# Changing a minibinder against a collagen-like protein

The target is a collagen-like protein from Bacteroidota, possibly a single domain of it.

Target sequence: MFISCKGKDGAVGPAGAKGDPGAQGTAGAKGETGTANVIYSEWLAIPAPAANTPVRKNFSFMAPKITQEIVDKGHVYGYLKHSTGAVVPLPYASSYTYTSTGEQAGSYLNTILVGLGGISLNQDWLTPGTVQPAFANATGIVGGYVNFRYVIIPGGVSARVASLDYTDYEAVKKFYNLPD

Starting binder: DIEKTIKVYKSDDGRYLLIFYIKKKGGKKIFPILVDFYLPKKDESKLPKIIEKQEKYARKLFKKLN

Folding the sequences together gives this model.
């Protein structure tokens, strides 16, 4: 899971979850006075990859509340919880570093794609040339992440909602009163 | 002309996560760049140098992506 300082880059990634249909999302309560309705998930386990190639890892999450109206007019934001407890917004880029030297072995991009009833989480290797074996051969998510949460904002949002910095999870959590 | 903030997280077992929040001065989009690694206790004095090196890589990656 982590980059090891005493050896080759990375141990075998965390064991992938056995493939169940994606975890159920929890509809969010209506916000406090002055906030838009929000729909959010529990912190979902990350399933085994739906697709896995040397350059791409794909993970599917069911999100039944993502209707055509949400796709057309809404916004969906994703967050990953790291094993350190940090919460990281999507999209982001990752540096893959050799543990023995601290030198960068490459980089990869982490994104979500939103569709009817579902979200794809993708990790894509960016660096030209040989893909780092620990990424190429990973059987699960790369980078020490343990959970995924999504937040759905229906269309018709106020200017205040539109100005919120969705890369700042603590601000989002406070604004919408999201549970731990 | 680039603004940045770093956050550093550590787990009890020595796993570190660095998050570089980078944006162009005057820009509105923050793009996070992450590095995670294990650092044994005996090597913790190296952390400042590791952070400096990783910041250089993060700036390069930000420029490539933006």
């Amino acid at each position: 899971m982590f980059i090891s300082c005493k050896g080759k880059d990375g141990a075998v990634g965390p064991a992938g979850a056995k493939g169940d249909p994606g975890a159920q999302g929890t509809a969010g309560a209506k916000g406090e006075t002055g906030t838009a309705n929000v729909i959010y998930s529990e912190w979902l386990a990350i399933p085994a990859p739906a697709a896995n190639t040397p350059v791409r890892k794909n993970f599917s999450f069911m999100a039944p509340k993502i209707t055509q109206e949400i796709v057309d007019k809404g916004h969906v934001y994703g967050y990953l919880k790291h094993s350190t407890g940090a919460v990281v917004p999507l999209p982001y880029a990752s540096s893959y570093t050799y543990t023995s030297t601290g030198e960068q072995a490459g980089s990869y991009l982490n994104t979500i794609l939103v569709g009817l009833g579902g979200i794809s989480l993708n990790q894509d290797w960016l660096t030209p040339g040989t893909v780092q074996p620990a990424f190429a051969n990973a059987t699960g998510i790369v980078g020490g992440y343990v959970n995924f949460r999504y937040v759905i904002i229906p269309g018709g949002v106020s200017a205040r909602v539109a100005s919120l910095d969705y890369t700042d999870y603590e601000a989002v959590k406070k604004f919408y009163n999201l549970p731990d | 002309d680039i603004e940045k903030t770093i956050k550093v997280y550590k787990s009890d077992d020595g796993r570190y996560l660095l998050i570089f929040y980078i944006k162009k001065k005057g820009g509105k989009k923050i793009f996070p760049i992450l590095v995670d690694f294990y650092l044994p206790k005996k090597d913790e004095s190296k952390l400042p140098k590791i952070i400096e090196k990783q910041e250089k890589y993060a700036r390069k990656l930000f420029k490539k992506l933006n």

All structures and binding effects described here are computed predictions; none has been measured.

## Design 1: F37V + K42E + K53H

Q: Would F37V + K42E + K53H likely compromise the binder's hold on the target?

A: Unlikely; the predicted hold stays about the same. Binder positions 37 (third strand) and 42 (a loop) make no lasting contact before or after. In the helix, Lys53 gives up a salt bridge to the target's Glu103, while His53 lies against the target's Gly102 and hydrogen-bonds to its backbone. The binder shifts, and one polar contact may offset the other. The starting binder remains the running best.

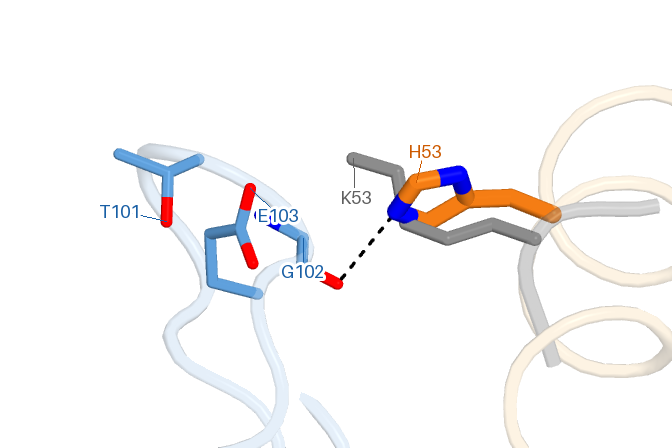
K53H beside target Thr101, Gly102 and Glu103, with the old side chain gray, the new one orange and target residues blue. These views use one predicted model apiece and draw its polar contacts as dashes; the text counts only contacts that most of the models share.

## Design 2: P32V + L61Q

Q: Could you say whether the binder attaches better after P32V + L61Q?

A: No, it is predicted to attach far less well, and both changes are dropped. The binder's Pro32, in the third strand, rests against target Pro89 and Tyr92 and pairs its backbone with Ala93. Its helical Leu61 meets target Ala93 and Ser107. The variant cannot be placed reliably. Losing proline's rigid ring or making position 61 polar could each be responsible.

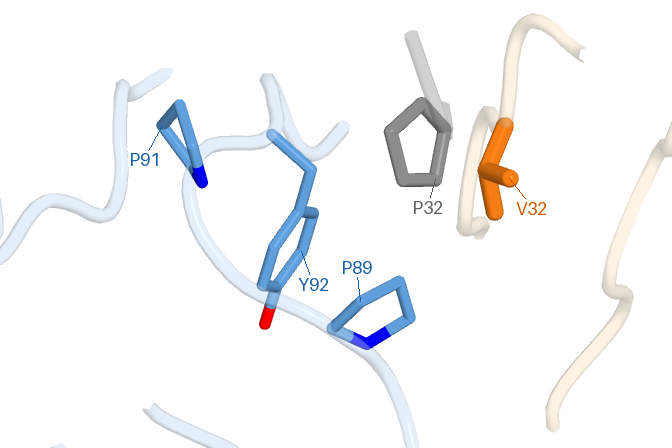
P32V with target Pro89, Pro91 and Tyr92.

## Design 3: I30S

Q: After I30S, does the binder bind more or less avidly?

A: More avidly, the prediction suggests. Ile30, in a binder loop, only grazes target Asp165 and Thr167, and Ser30 makes no lasting contact. The binder settles differently, perhaps helped by a smaller, polar side chain, but no new contact explains the gain. This becomes the running best.

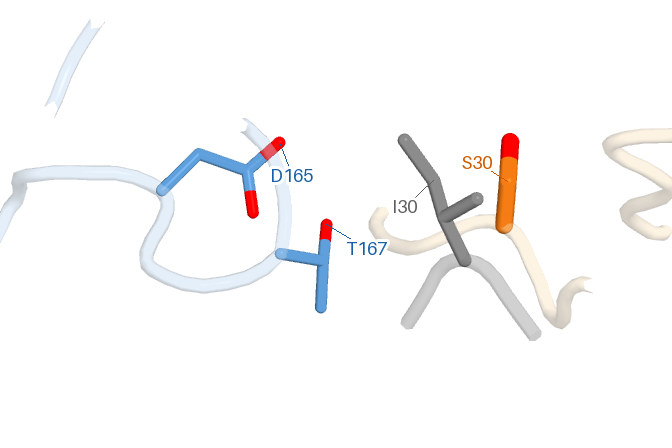
I30S near target Asp165 and Thr167.

## Design 4: Y57F + L61H

Q: Y57F + L61H: good idea or bad idea for binding?

A: Predicted binding drops, so neither is kept. On the binder's helix, Tyr57 lies against target Glu103 and Gln104, and Leu61 against Ala93 and Ser107. Phenylalanine lacks tyrosine's hydroxyl, and histidine replaces a nonpolar side chain with a polar ring. Either might fit poorly, but the variant's placement is too uncertain to tell.

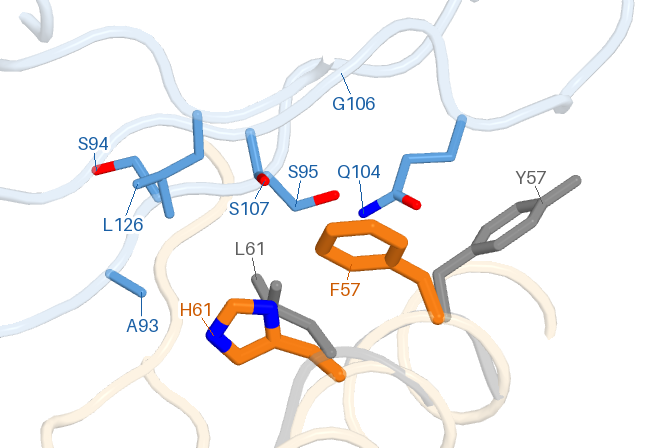
Y57F + L61H laid onto the earlier design's pose, with target residues including Ala93, Gln104 and Ser107.

## Design 5: V35F + N66Q

Q: Is the effect of V35F + N66Q on affinity enhancing, neutral or detrimental?

A: Enhancing, as modelled. In the binder's third strand, Val35 just brushes target Ser95, whereas the larger Phe35 reaches Thr97. The binder's last residue, 66, stays clear of the target as asparagine or glutamine. The ring's added surface is the likelier cause, though it is not tested alone. Both changes enter the running best.

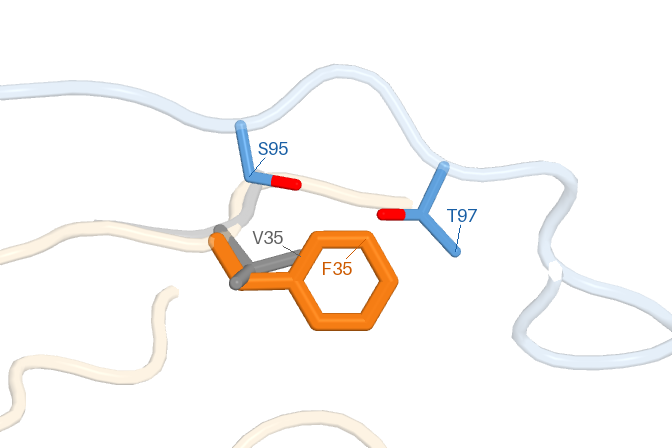
V35F with target Ser95 and Thr97.

## Design 6: Y21K + F31Y

Q: Is binding worse or better with Y21K + F31Y?

A: Worse, by prediction. The binder's Tyr21, in the second strand, lightly contacts target Val87, Pro89 and Thr167; Lys21 loses these contacts. In the third strand, Phe31 nestles against target Pro91, Tyr92 and Ala93, while Tyr31 only skims Ala93 and Leu109. Binder Asp36 gains contact with target Gly143, but added polarity beside a largely nonpolar patch may cost more. The running best stands.

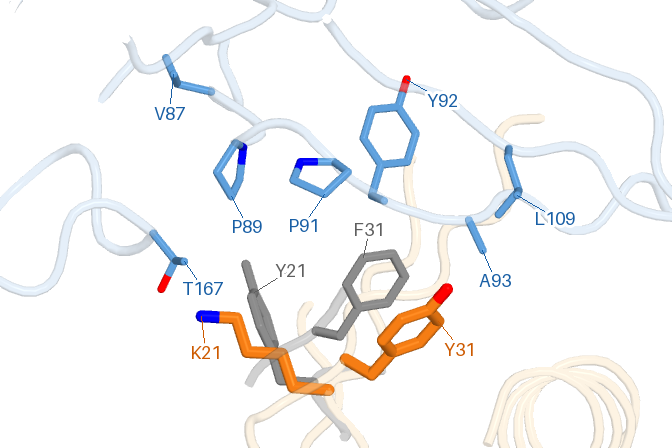
F31Y and Y21K with target Val87, Pro89, Pro91, Tyr92, Ala93, Leu109 and Thr167.

## Design 7: L17Q + F35L

Q: Would L17Q + F35L likely loosen the binder's grip?

A: Yes, the predicted grip weakens greatly, and the pair is discarded. The binder's Leu17, in the second strand, leans on target His82, and its Phe35 on Thr97. Glutamine makes the first site polar and leucine shrinks the second. Both could erode nonpolar contact, though no dependable arrangement emerges to show it.

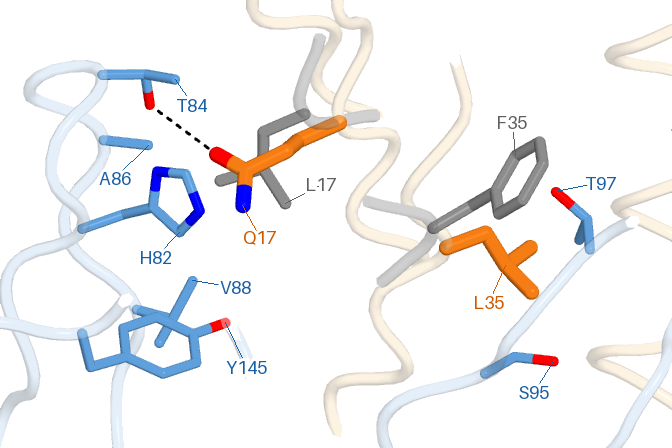
L17Q and F35L with target residues including His82, Ser95 and Thr97.

## Design 8: I33K + F35Y

Q: Does the binder attach better than before after I33K + F35Y?

A: No, predicted attachment is far poorer, and the running best is unchanged. Both sites are in the binder's third strand, where Ile33 grazes target Ala93 and Phe35 meets Thr97. The variant finds no convincing position. A charge at 33 or a hydroxyl at 35 may be hard to accommodate where the two proteins close together.

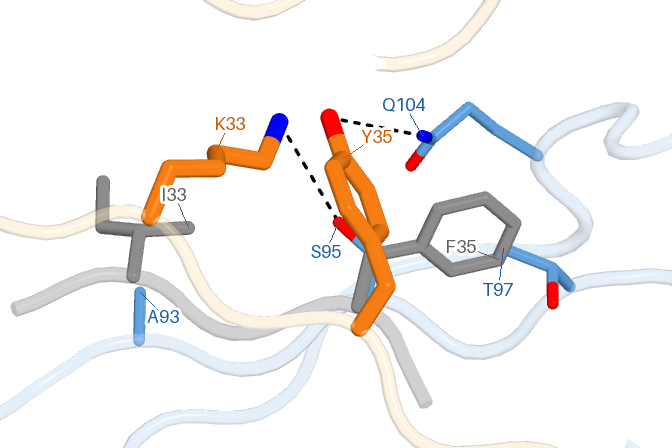
F35Y and I33K with target Ala93, Ser95, Thr97 and Gln104.

## Design 9: I33V + F35L + L65V

Q: After I33V + F35L + L65V, is binding more or less avid?

A: Much less avid, the model suggests, so none is kept. The binder's Val33 brushes target Ala93 as isoleucine did, and Leu35 keeps Thr97 while adding Ser95. Near the helix's end, binder Val65 retains a faint contact with target Leu126 but loses Ala93. These contacts hardly explain so large a fall. All three side chains shrink, which might loosen the interface or the binder's own fold.

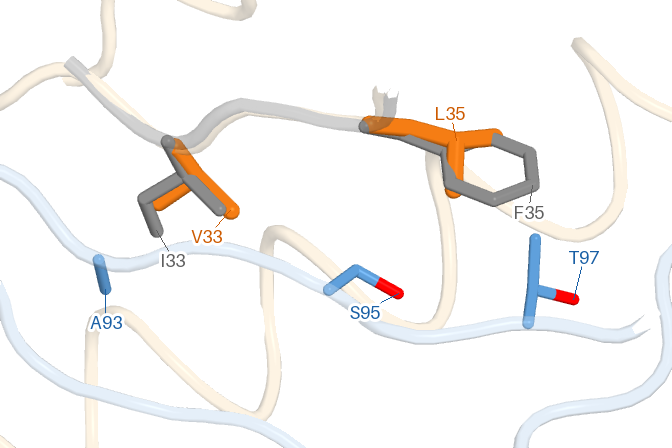
F35L and I33V with target Ala93, Ser95 and Thr97, the old binder laid onto the new pose.

## Design 10: Y21Q + L34I

Q: How about Y21Q + L34I: good or bad for binding?

A: Computed binding falls, and the running best stays. In the binder's third strand, Ile34 preserves Leu34's contacts with target Val88 and Tyr92 and its backbone hydrogen bonds to Ala93 and Ser95. Binder Gln21 keeps only a light touch on target Thr167, losing Val87 and Pro89. Binder Phe31 and Asp36 pick up target Leu109 and Gly143, respectively. As in design 6, losing the ring at 21 is a plausible but unisolated cause.

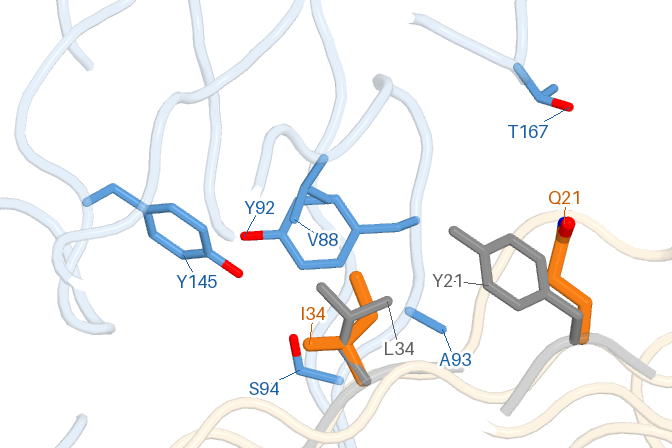
L34I and Y21Q with target residues including Val88, Tyr92 and Thr167, the old binder laid onto the new pose.

## Design 11: L34T + Q54K

Q: How would you classify L34T + Q54K: enhancing, neutral or detrimental?

A: Strongly enhancing for predicted affinity. The binder's Thr34 lets go of target Val88, keeps Tyr92 and the backbone pairing, and adds a hydrogen bond to Ser94. Threonine suits strands and offers a hydroxyl, which may account for the gain. On the helix, Lys54 hydrogen-bonds to target Thr97 as glutamine did, without lying against it.

The binder also moves: its Phe35 trades target Thr97 for Ser95, and its Phe37 and Ile50 reach target Ser100. Neither change can take sole credit, and both join the running best.

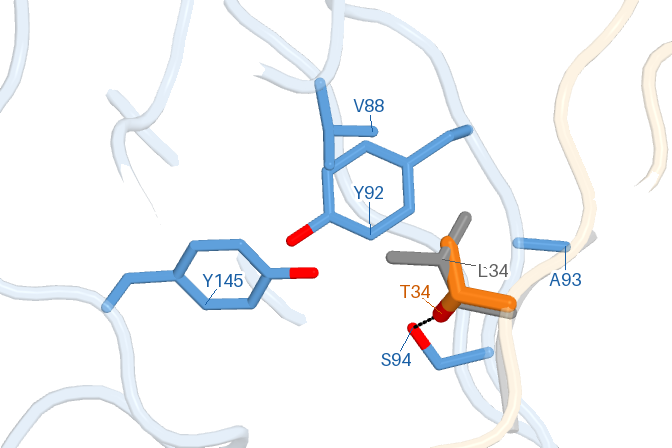
L34T with target Val88, Tyr92, Ala93, Ser94 and Tyr145.

## Design 12: T34Y + I50Q + F62I

Q: Does T34Y + I50Q + F62I make binding worse or better?

A: Far worse, as computed, and all three are dropped. The binder's Thr34 sits against target Tyr92 and bonds to Ser94, a space tyrosine may overfill. On the binder's helix, Ile50 contacts target Ser100 and Thr101, while Phe62 has no lasting target contact and may support the fold. With no trustworthy placement of the variant, the cause stays open.

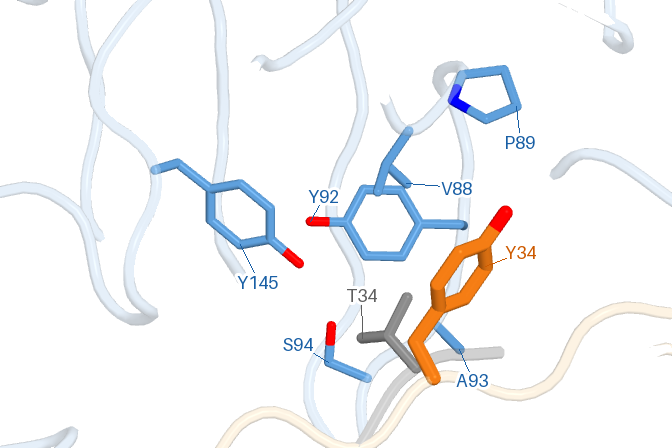
T34Y with target residues including Val88, Tyr92 and Ser94.

## Design 13: K10P + T34V + F37I

Q: Is K10P + T34V + F37I likely to compromise the hold?

A: Yes, the predicted hold weakens, so the running best stands. The binder's Val34 resembles threonine in shape and keeps target Tyr92 and the backbone pairing, but cannot hydrogen-bond to Ser94. Binder Ile37 loses target Ser100, and Pro10 loses a light contact with Thr84 and may distort the binder's first strand.

As the binder shifts, its Ser11 leaves target Thr84, and its Arg15 and Asp36 leave His82. Its Pro32 gains target Val88, and its Tyr57 bonds to Ser107. The result fits a useful hydroxyl at 34 without proving it.

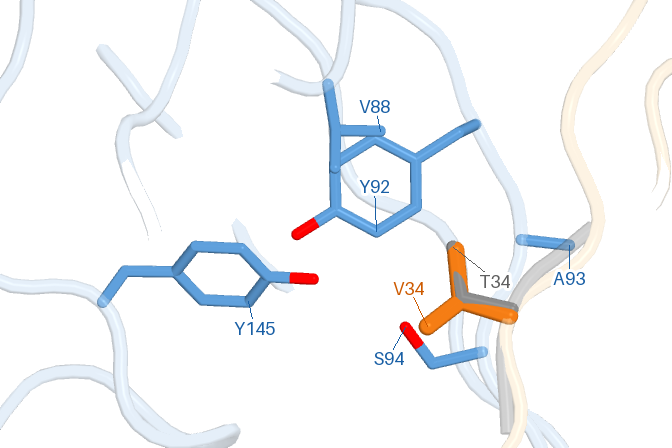
T34V with target Val88, Tyr92, Ala93, Ser94 and Tyr145.

## Design 14: I22L + D36E + Y38D

Q: Would you say the binder attaches better after I22L + D36E + Y38D?

A: Yes, it is predicted to attach better. In the binder's third strand, Asp36 hydrogen-bonds to target His82 and contacts Gly143. The longer Glu36 keeps both, also lies along His82, and bonds to the backbone of Gly144. Binder Asp38 loses tyrosine's faint contact with target Ser100, and position 22, in the second strand, stays off the interface.

The binder repositions, its Tyr57 gaining target Glu103 while its Arg15 leaves His82 and its Phe37 and Ile50 leave Ser100. Glutamate's reach may help, but it is not isolated. All three changes pass into the running best.

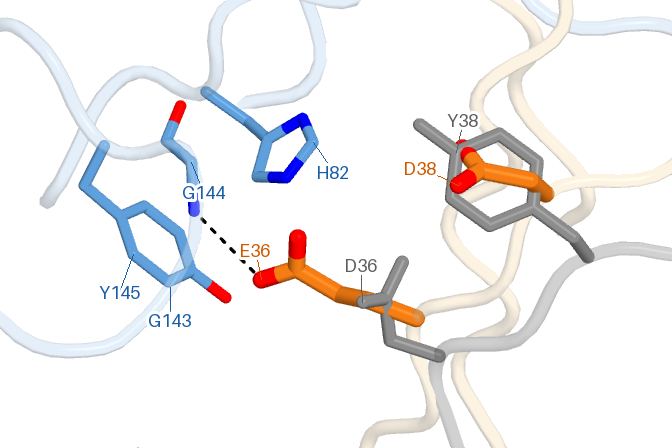
D36E and Y38D with target His82, Gly143, Gly144 and Tyr145.

## Design 15: S11Y + S30L + L61T

Q: With S11Y + S30L + L61T, does the binder bind more or less avidly?

A: Far less avidly in the prediction, and none is retained. The binder's Tyr11, in the first strand, turns serine's glancing contact with target Thr84 into a firm one and hydrogen-bonds to His82. Binder Leu30 presses on target Thr167, which serine only grazed. Binder Thr61, however, loses target Ser107 and merely brushes Ala93.

The binder shifts, with its Pro32 reaching target Val88 and its Glu36 no longer resting on His82 or Gly143. The bulkier newcomers may displace more useful contacts, and losing Leu61 may add to the cost.

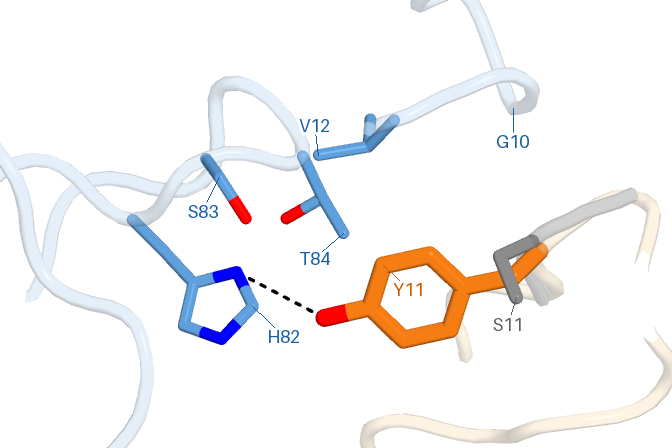
S11Y with target residues including His82, Ser83 and Thr84, the old binder laid onto the new pose.

## Design 16: K4V

Q: And K4V: good idea or bad idea?

A: Neither, really; predicted binding holds steady. Position 4, in the binder's first strand, has no lasting target contact as lysine or valine. The binder moves, separating its Tyr21 from target Pro89 and its Tyr57 from Glu103, at no evident cost. The running best keeps Lys4.

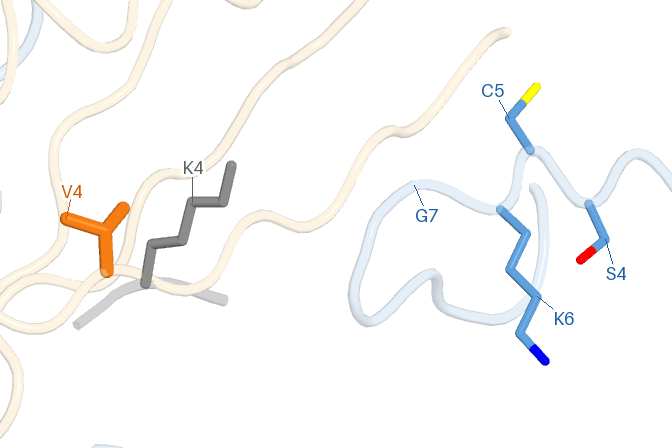
K4V with target Ser4, Cys5, Lys6 and Gly7.

## Design 17: E36D + K53R + Y57I

Q: Does E36D + K53R + Y57I count as enhancing, neutral or detrimental?

A: Neutral for predicted affinity, so the running best stays. In a shifted arrangement, binder Asp36 keeps only target Gly143, and Arg53 skims Gly102 as well as the Thr101 that lysine grazed. Binder Ile57 retains target Gln104 but loses Thr97, Gly102 and Glu103, including the hydrogen bond to Gly102's backbone. The contacts do not explain why these losses cost so little, which cautions against treating Glu36 or Tyr57 as essential.

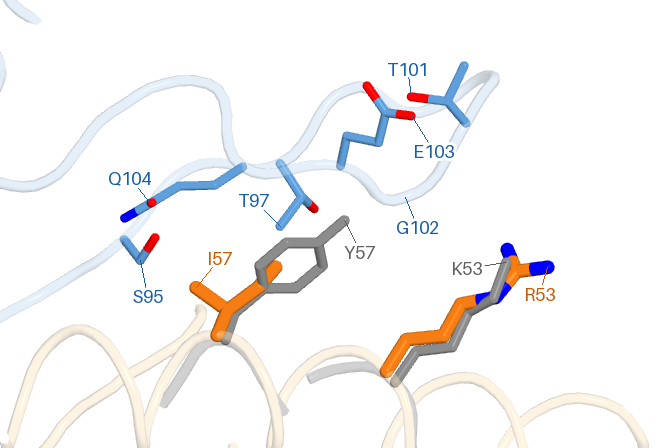
Y57I and K53R with target Ser95, Thr97, Thr101, Gly102, Glu103 and Gln104.

## The final design

Design 14 is the overall best, carrying I22L + I30S + L34T + V35F + D36E + Y38D + Q54K + N66Q. It is predicted to bind far better than the starting binder, and its interface is modelled with confidence.

Final binder: DIEKTIKVYKSDDGRYLLIFYLKKKGGKKSFPITFEFDLPKKDESKLPKIIEKKEKYARKLFKKLQ

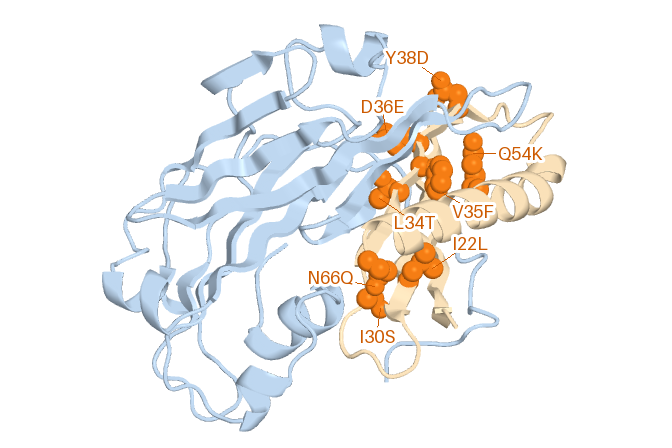
The final complex, with the target pale blue, the binder pale orange and side chains that differ from the start as orange spheres.

## What this target wants from a binder

The predictions favor a binder strand that pairs, through positions 32 and 34, with the backbone of target Ala93 and Ser95. Along it, they favor nonpolar rings, Phe31 and Pro32, against the target's Pro89, Pro91 and Tyr92 patch. Binder position 34 does best with a small hydroxyl-bearing side chain, threonine, facing target Ser94, and position 35 with phenylalanine beside target Ser95. An acidic residue at binder position 36 suits the target's His82 and Gly143 region, though glutamate's advantage over aspartate is uncertain.

Flanking that strand, the preferred binder keeps Tyr9 against target Thr84 and Ala86, Leu17 against His82, and Tyr21 against Pro89. Its helix offers a hydrogen-bond donor, Lys54, to target Thr97, tyrosine or possibly isoleucine at 57 to Gln104, and nonpolar Leu61 to Ser107. Small, polar serine is favored at binder position 30.

The predictions discourage polar replacements for binder Leu17 and Leu61, removing the ring at 21, replacing Phe31, Pro32, Ile33 or Phe35, and adding bulk at 11, 30 or 34. Most of this evidence comes from combined changes, so each preference is an inference, and extra contacts alone do not assure better predicted binding.